Engineer: A phenylalanine sits on a strand of the target, among other greasy side chains. The protein is a bacterial pyridoxamine 5'-phosphate oxidase, possibly just one domain.

Target sequence: MVLATSKNNRVTARSVSCILVNSKIYFQTDKTFLKYDQIKHNPNVALCVDNFQVEGYAKIKGHPFEEKNKNFIEVFRKEHEGSFNAYSHMRNEVVIEVEPKFITAWKYENGKPFREFLDFENGRAYRKYYDNSK

Starting minibinder: MPRRRSDDDDDAAADAARINLDSPRGRRLRRRQVYLLEILTAEYVLALAERGLVDDDSWTVDEARRDLSDARRRYRAFLRSDR

Computed backbone of the complex, before any changes:
């Protein structure tokens, strides 16, 4: 997924190796990286893959091998074995948890485009059809 | 050039594992994330539809159940496909 982070009106984005566990999105990164500094200042982030955009709240969860991150490591090792082998052991590696706040998806039904919206903050979901017949 | 930020936004673990995000393996990992998001969103929508918290004309409960069943079926078919 592509992760967007911001601090002081500076927005940056890059690919991160994500997993989904218990309806949350996780990745690991280095505490010295720009994305980590931006998240510390502003935990509001966005993730994008194909037709999905996730707006979320980032939490810093400590080192990948801490006991609270056991479920993260089990899934991450299976899905991202290369990243696990190369970096999960490194002293400065840290797990980031992203809790979804709002999800947008572009979808089609019988060739007709529409957008799906999931509002986790207000507990609502709705669609907007592109044909404007309403 | 930034003194500590020049190349640190890349996931070097993907490159170190020889995982190119544009490679067949990288594309499969990306597709897996999409299928999992489809399941996550369909589960949330069904939970809301059962509580009457979706907009009128967006979902019935039966449509939400079908959407979830379809998302799970597509993910299972993806897992069975050639790796």
């Amino acid at each position: 997924m592509v992760l967007a982070t911001s601090k002081n009106n500076r927005v940056t984005a890059r690919s991160v190796s994500c997993i989904l566990v218990n309806s949350k999105i996780y990745f690991q990164t280095d505490k010295t990286f720009l994305k980590y500094d931006q998240i510390k200042h502003n935990p509001n982030v966005a993730l994008c893959v194909d037709n999905f955009q996730v707006e979320g709240y980032a939490k810093i969860k400590g080192h990948p091998f801490e006991e609270k991150n056991k479920n993260f490591i089990e899934v991450f090792r299976k899905e991202h074995e290369g990243s696990f082998n190369a970096y999960s052991h490194m002293r400065n590696e840290v797990v980031i948890e992203v809790e979804p706040k709002f999800i947008t998806a572009w979808k089609y039904e019988n060739g007709k485009p529409f957008r799906e919206f999931l509002d986790f903050e207000n507990g609502r979901a709705y669609r907007k059809y592109y044909d404007n017949s309403k | 050039m930034p003194r500590r930020r020049s190349d640190d936004d890349d996931d070097a673990a993907a490159d170190a594992a020889r995982i190119n995000l544009d490679s067949p393996r990288g594309r499969r990992l990306r597709r897996r994330q999409v299928y999992l998001l489809e399941i996550l969103t369909a589960e949330y929508v069904l939970a809301l539809a059962e509580r009457g918290l979706v907009d009128d004309d967006s979902w019935t409960v039966d449509e939400a159940r079908r959407d979830l069943s379809d998302a799970r079926r597509r993910y299972r078919a993806f897992l069975r496909s050639d790796r």

Analyst: That is the target's Phe52, which meets the binder's second helix. Every structure and change in binding here is a prediction, not a measurement. Each mutant builds on the best design so far and displaces it only by doing better. Replaced residues are the binder's, and the partners they touch are the target's.

Engineer: Arg4 has no steady partner, and Leu48 rests on Gly123, Arg124 and Ala125. What consequence does R4Q/L48Y have for binding?

Analyst: Essentially none is predicted. Gln4 stays free, while Tyr48 trades Ala125 for Leu118. Gains and losses nearby may cancel.

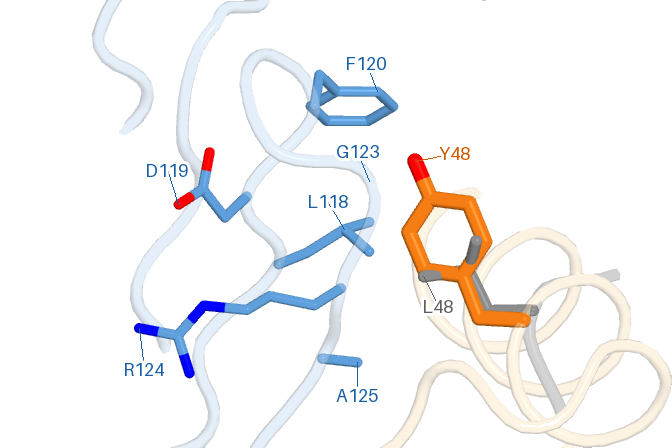
L48Y beside target Leu118 and Gly123 to Ala125, with the old side chain gray, the new one orange and the target's residues blue. Throughout, dashed lines are the polar contacts of just the one model drawn; the description keeps to bonds found in a majority of the models.

Engineer: Ala12 has no lasting contact, and Leu37 lies against Leu20 and Phe52. Would A12G/L37F make a stronger or weaker binder?

Analyst: Weaker, as modelled. Phe37 adds Met1, Ile25, Val49 and Val54, and Gly12 grazes Ser17. Extra contact doesn't explain a loss, though the ring may crowd the patch, or glycine may loosen the first helix.

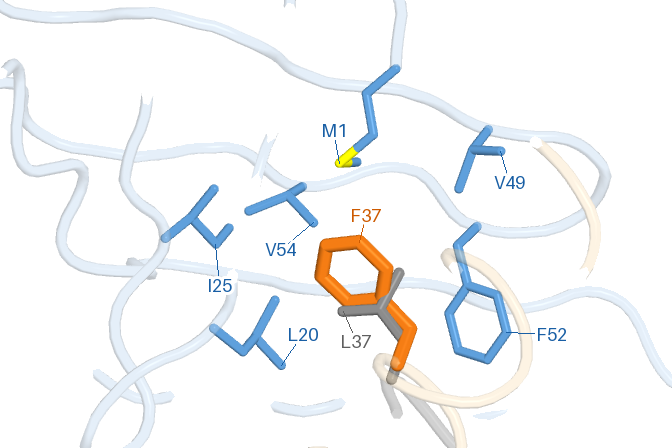
L37F among target Met1, Leu20, Val49 and Phe52.

Engineer: Asp9 forms a salt bridge with Arg14. Asp55, in a loop, bridges to Arg124, bonds to Ala125's backbone and touches Tyr126. True or false: D9H/D55P binds less tightly.

Analyst: False; it is predicted to bind more tightly, and both replacements carry forward. His9 is free and Pro55 keeps only Tyr126, but the binder's Asp15 now engages target Lys35. That new grip or a stiffer loop might outweigh the lost bridges.

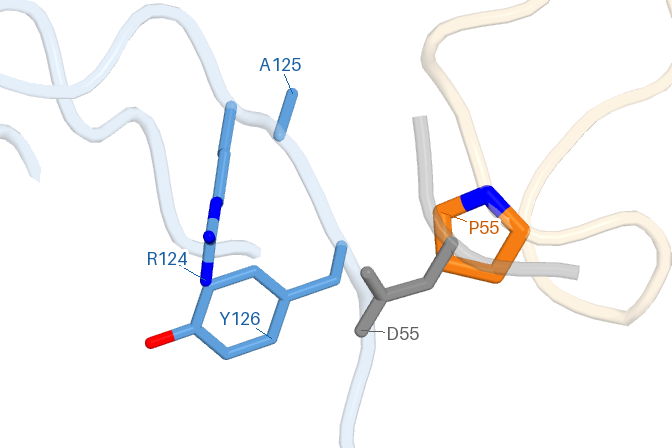
D55P beside target Arg124, Ala125 and Tyr126.

Engineer: Arg18 now touches Phe33 and Tyr87 and pairs with Glu93. Tyr44 lies on Leu118 and Phe120, hydrogen bonding to Asp119's backbone. How does R18K/Y44M look?

Analyst: Poor; computed binding deteriorates. Lys18 finds no partner, Met44 keeps the packing without the bond, and the binder shifts. Either replacement could be responsible.

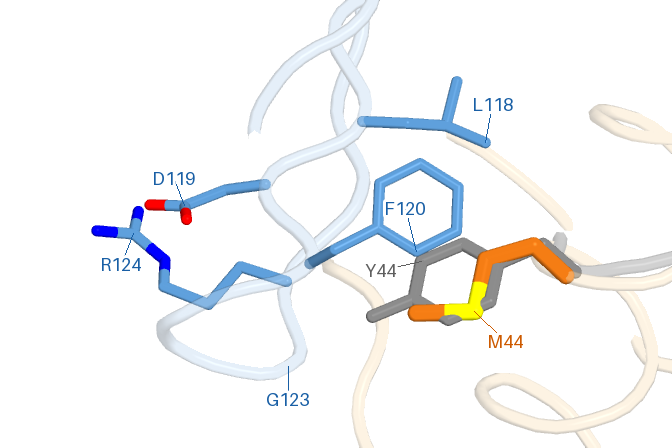
Y44M near target Leu118, Asp119 and Phe120.

Engineer: Arg30 touches Val49 and pairs with Asp50. How's binding affected by R18N/R30Y, which also removes the arginine facing Glu93?

Analyst: It isn't, really, in the prediction. Asn18 is free, and Tyr30 leans on Val49 and Asp50. The binder shifts and its Arg32 pairs with Glu79, perhaps compensating. Neither replaced arginine seems indispensable.

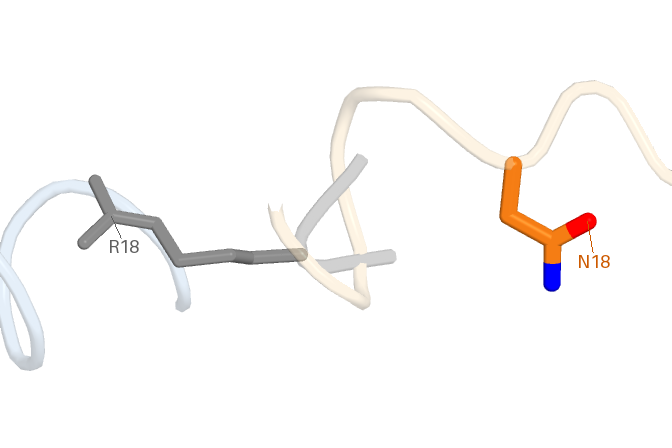
R18N, with the old binder laid onto the new pose and no target residue close enough to draw.

Engineer: Asp8 pairs with Arg10, and Arg25 skims His80, Glu81 and Gly82. What does D8E/R25K do to binding?

Analyst: Predicted binding is about unchanged. Glu8 keeps the bridge and adds Leu34, while Lys25 brushes Gly82. Both preserve charge, which probably explains the tolerance.

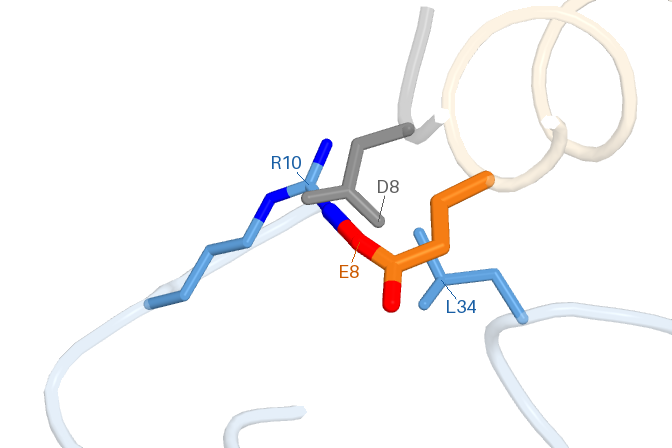
D8E beside target Arg10 and Leu34.

Engineer: Arg3 and Leu53 sit in loops without steady partners. Is R3D/L53F stronger or weaker?

Analyst: Weaker, by prediction. Asp3 stays free and Phe53 only grazes Gly123. The binder's Asp15 lets go of Lys35, but the new side chains' own contacts offer no explanation.

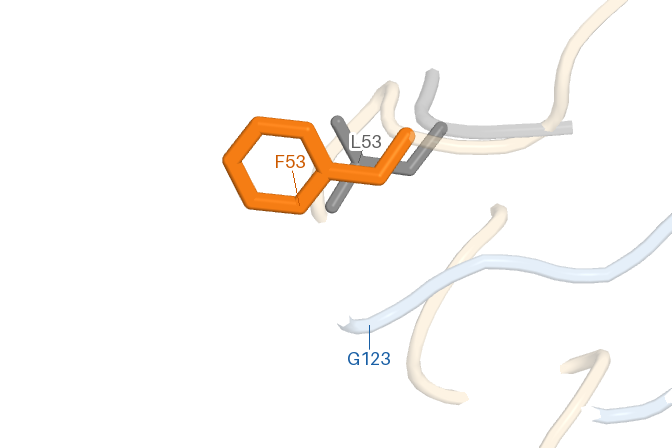
L53F near target Gly123.

Engineer: Asp15 bridges to Arg14 and Lys35, bonds to Lys35's backbone and touches Leu34. Tyr44 lies on Leu118 and Phe120. True or false: D15V/Y44H binds less tightly.

Analyst: True, as computed. Val15 has no steady partner, His44 keeps the packing but loses the Asp119 bond, and the binder moves. Valine cannot pair with the positive charges, and histidine offers less greasy surface, so both may contribute.

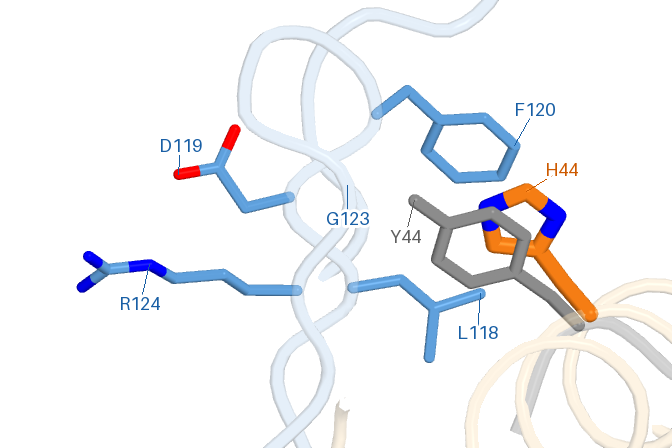
Y44H near target Leu118, Asp119 and Phe120.

Engineer: In the best design so far, Leu37 touches Met1 and Phe52, and Asp15 holds Arg14 and Lys35. How does D15G/L37R look?

Analyst: Very poor; predicted binding deteriorates sharply. No reliable placement of the binder emerges, so contacts can't be read. A charge forced into the greasy patch is a plausible cause, alongside the lost aspartate.

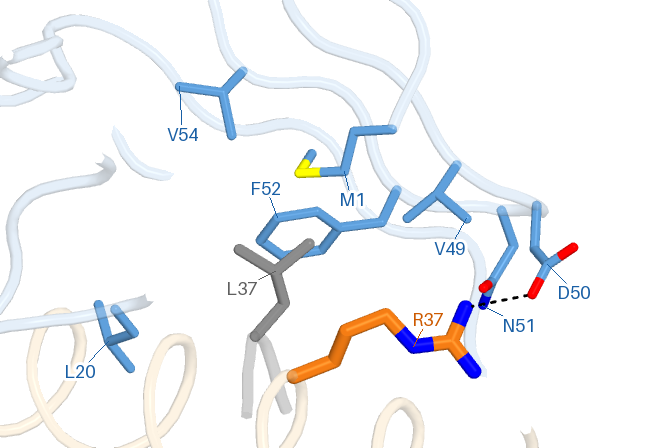
L37R with target Met1, Leu20, Val49 and Phe52.

Engineer: How's binding affected by R18M/L37N, replacing the arginine on Phe33, Tyr87 and Glu93, and the leucine on Met1 and Phe52?

Analyst: Very negatively, in the model. Met18 brushes Tyr87, Asn37 retains only Phe52, and the binder shifts. Since an earlier mutant tolerates losing Arg18, suspicion falls on the polar asparagine in hydrophobic surroundings.

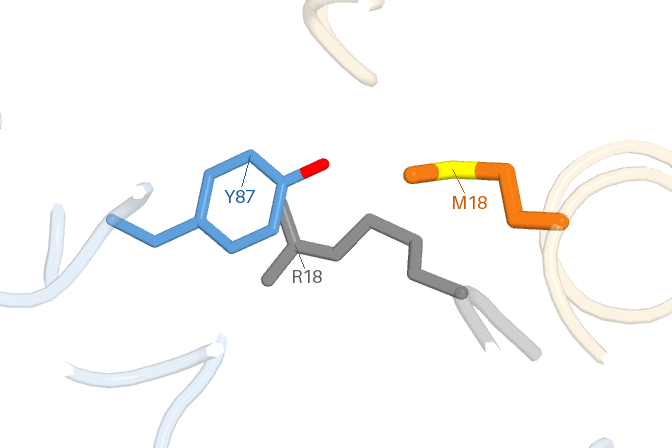
R18M near target Tyr87, with the old binder laid onto the new pose.

Engineer: Ala16 has no regular partner, while Tyr44's hydroxyl could supply its bond to Asp119. What consequence does A16R/Y44F have?

Analyst: Little or none is predicted. Arg16 is free, and in a shifted pose Phe44 covers Leu118, Asp119, Phe120 and Gly123. Considering the methionine and histidine mutants too, a large hydrophobic ring seems to matter more than the bond.

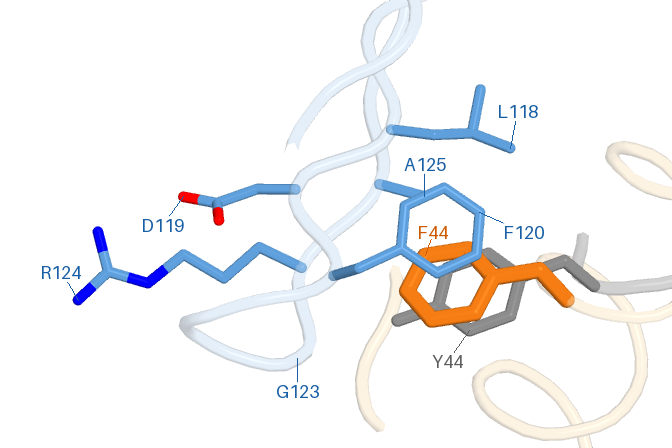
Y44F against target Leu118, Asp119, Phe120 and Gly123.

Engineer: Leu40 touches Leu20, Ser23 and Phe120. Trp59 spreads over Glu116, Ala125, Tyr126 and Arg127. Would you call L40S/W59E stronger or weaker?

Analyst: Weaker, in the prediction. Ser40 loses touch, and Glu59 pairs with Arg127 but sits near the like-charged Glu116. The binder's Ser58 also releases Arg127. One salt bridge probably can't repay that much lost packing.

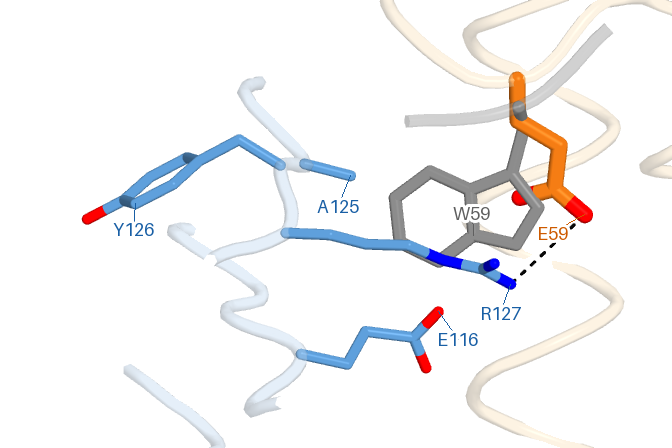
W59E beside target Glu116, Ala125, Tyr126 and Arg127.

Engineer: On the second helix, Leu29 touches His80 and Leu36 touches Leu20. True or false: L29H/L36Q binds less tightly.

Analyst: False; tighter binding is predicted, and both replacements join D9H/D55P. His29 hydrogen bonds to His80 and reaches Ser17, while Gln36 keeps Leu20 and bonds to Glu79. This polar rim appears to suit side chains that both pack and bond, though the credit can't be divided.

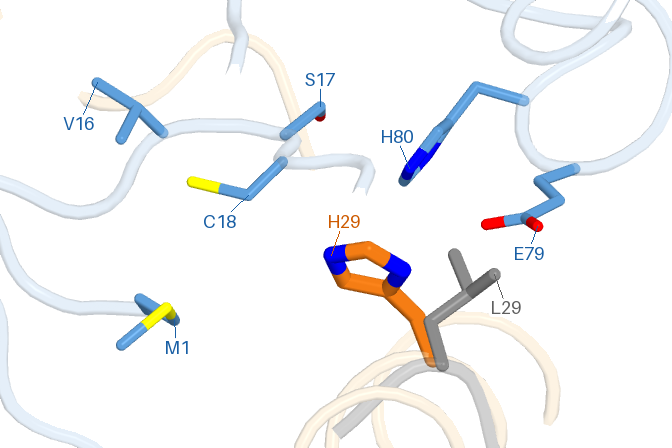
L29H near target Ser17, Glu79 and His80.

Engineer: Asp67, on the third helix, pairs with Arg127, as Arg18 does with Glu93. How does R18E/D67P look?

Analyst: Poor; modelled binding declines. Glu18 moves to Gly82 and Ser83, and Pro67 has no partner. Both bridges go, and proline may disturb its helix.

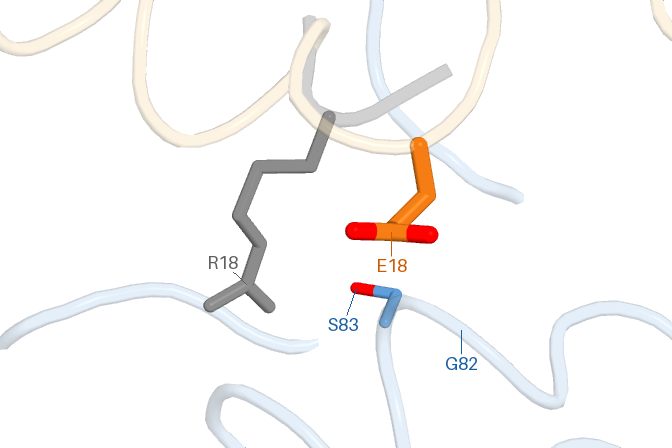
R18E near target Gly82 and Ser83, with the old binder laid onto the new pose.

Engineer: Gln36 holds Leu20 and Glu79, and Leu48 rests on Gly123 to Ala125. How's binding affected by Q36V/L48F?

Analyst: Negatively, as computed. Val36 keeps only Leu20, Phe48 trades Gly123 for Leu118 and Phe120, and the binder shifts. Tyrosine is tolerated at 48 earlier, so the missing Glu79 bond is the likelier cause.

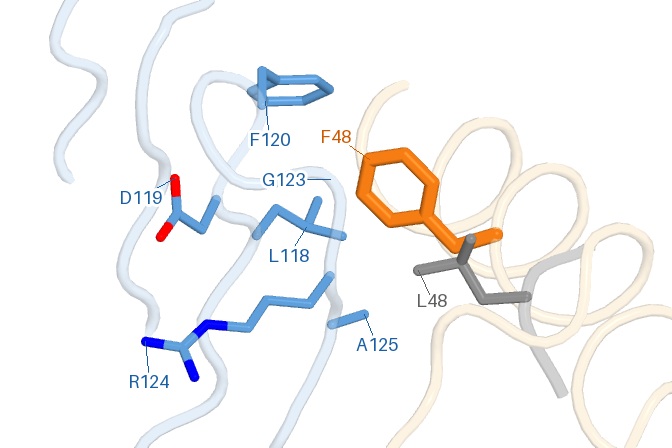
L48F among target Leu118, Phe120, Arg124 and Ala125.

Engineer: Val45 sits on Leu118. What consequence does Q36A/V45R have, again replacing the glutamine on Leu20 and Glu79?

Analyst: Predicted binding becomes weaker. Ala36 touches Leu20 but cannot bond to Glu79. Arg45 leaves Leu118 to pair with Glu116, close to the positive Lys107 and Arg127. Repulsion may play a part, and the binder's Ser58 loses its bonds to Arg127.

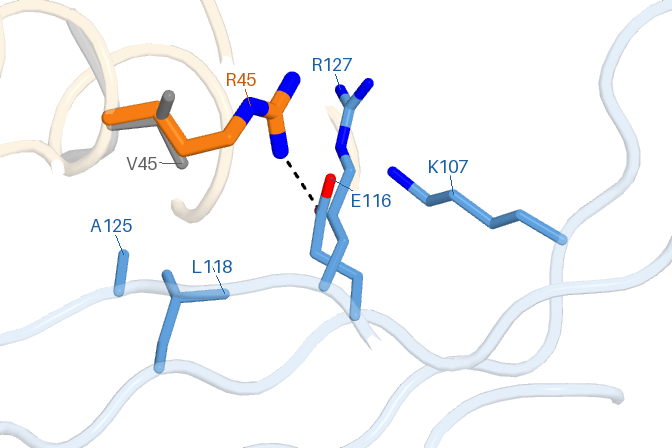
V45R near target Lys107, Glu116, Leu118 and Arg127.

Engineer: Asp15 bridges to Arg14 and Lys35, and Val54 skims Ala125. Is D15E/V54Q stronger or weaker?

Analyst: Weaker, the model suggests. Gln54 is free. Glu15 keeps the Lys35 bridge but loses the Arg14 bridge and the backbone bond. The longer acid may fit less well, although some mutants lose those same bonds without penalty.

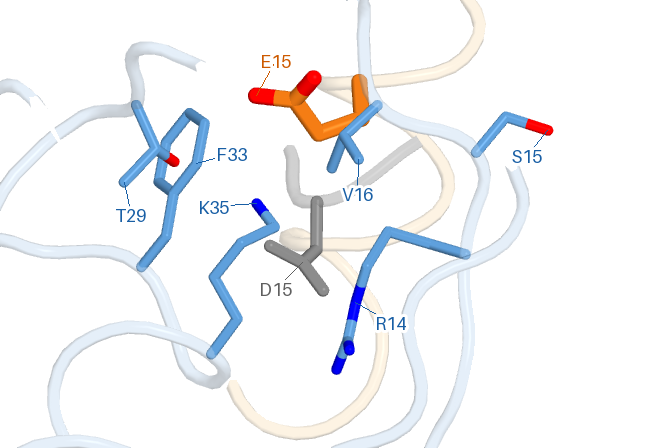
D15E near target Arg14, Phe33 and Lys35, with the old binder laid onto the new pose.

Engineer: His29 touches Ser17 and bonds to His80, while Arg18 holds Phe33, Tyr87 and Glu93. True or false: R18P/H29R binds less tightly.

Analyst: False; predicted binding is roughly equal. The binder shifts, Pro18 is free, and Arg29 touches His80 without bonding. Neither Arg18's contacts nor the His80 bond appears essential.

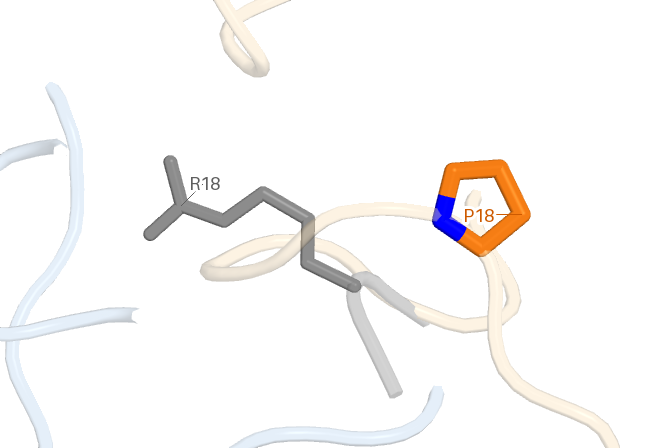
R18P, with the old binder laid onto the new pose and no target residue close enough to draw.

Engineer: Gln33 touches Met1 and bonds to its backbone, and Leu40 meets Leu20 and Ser23. How does Q33W/L40F look?

Analyst: Poor; computed binding deteriorates. Trp33 loses the bond but spreads to Cys18, Ile19, Leu20, Ile25 and Val49, and Phe40 adds Pro100, Ile103 and Phe120. Meanwhile the binder's Gln36 and Leu37 lose Leu20, so the rings may be prying their neighbours away.

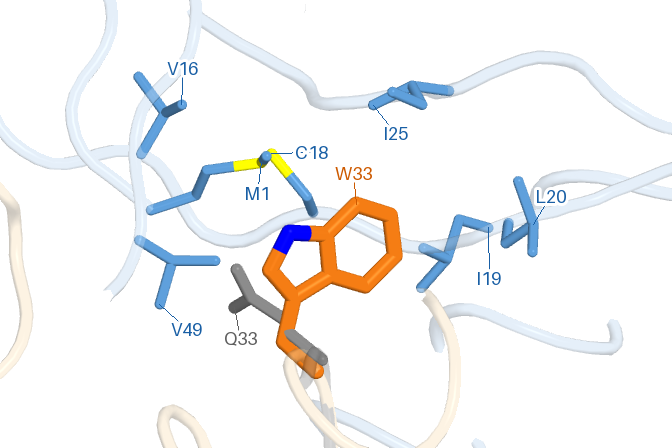
Q33W among target Met1, Cys18, Leu20 and Val49.

Engineer: Which design is best overall?

Analyst: The one carrying D9H/L29H/L36Q/D55P, which is predicted to bind better than the start, with a confidently modelled interface.

Final sequence: MPRRRSDDHDDAAADAARINLDSPRGRRHRRRQVYQLEILTAEYVLALAERGLVPDDSWTVDEARRDLSDARRRYRAFLRSDR

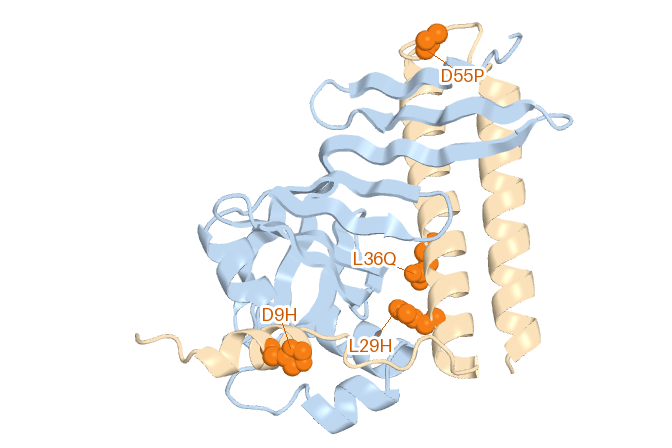
The whole final complex, target pale blue and binder pale orange, with side chains that differ from the start as orange spheres.

Engineer: What does this target want from a binder?

Analyst: Replacements come in pairs, so single positions remain inferences. The predictions favor a helix laying moderate hydrophobic side chains, Leu37, Leu40 and Val45, on the target's Leu20, Phe52 and Leu118. They favor tyrosine or phenylalanine at binder position 44, against Phe120, and Trp59 across Glu116 and Ala125 to Arg127.

Around that core, they favor the binder's Gln33 and Gln36 bonding to Met1 and Glu79, Asp15 facing Arg14 and Lys35, and perhaps Asp67 opposite Arg127. Pro55 and His29 belong to improved mutants, though arginine also serves at 29, and positions 18 and 30 look permissive.

They disfavor polar or charged side chains at binder position 37, arginine at 45, stripping the packing from 40 and 59, and bulky rings at 33, 37 and 40, even when those touch more of the target.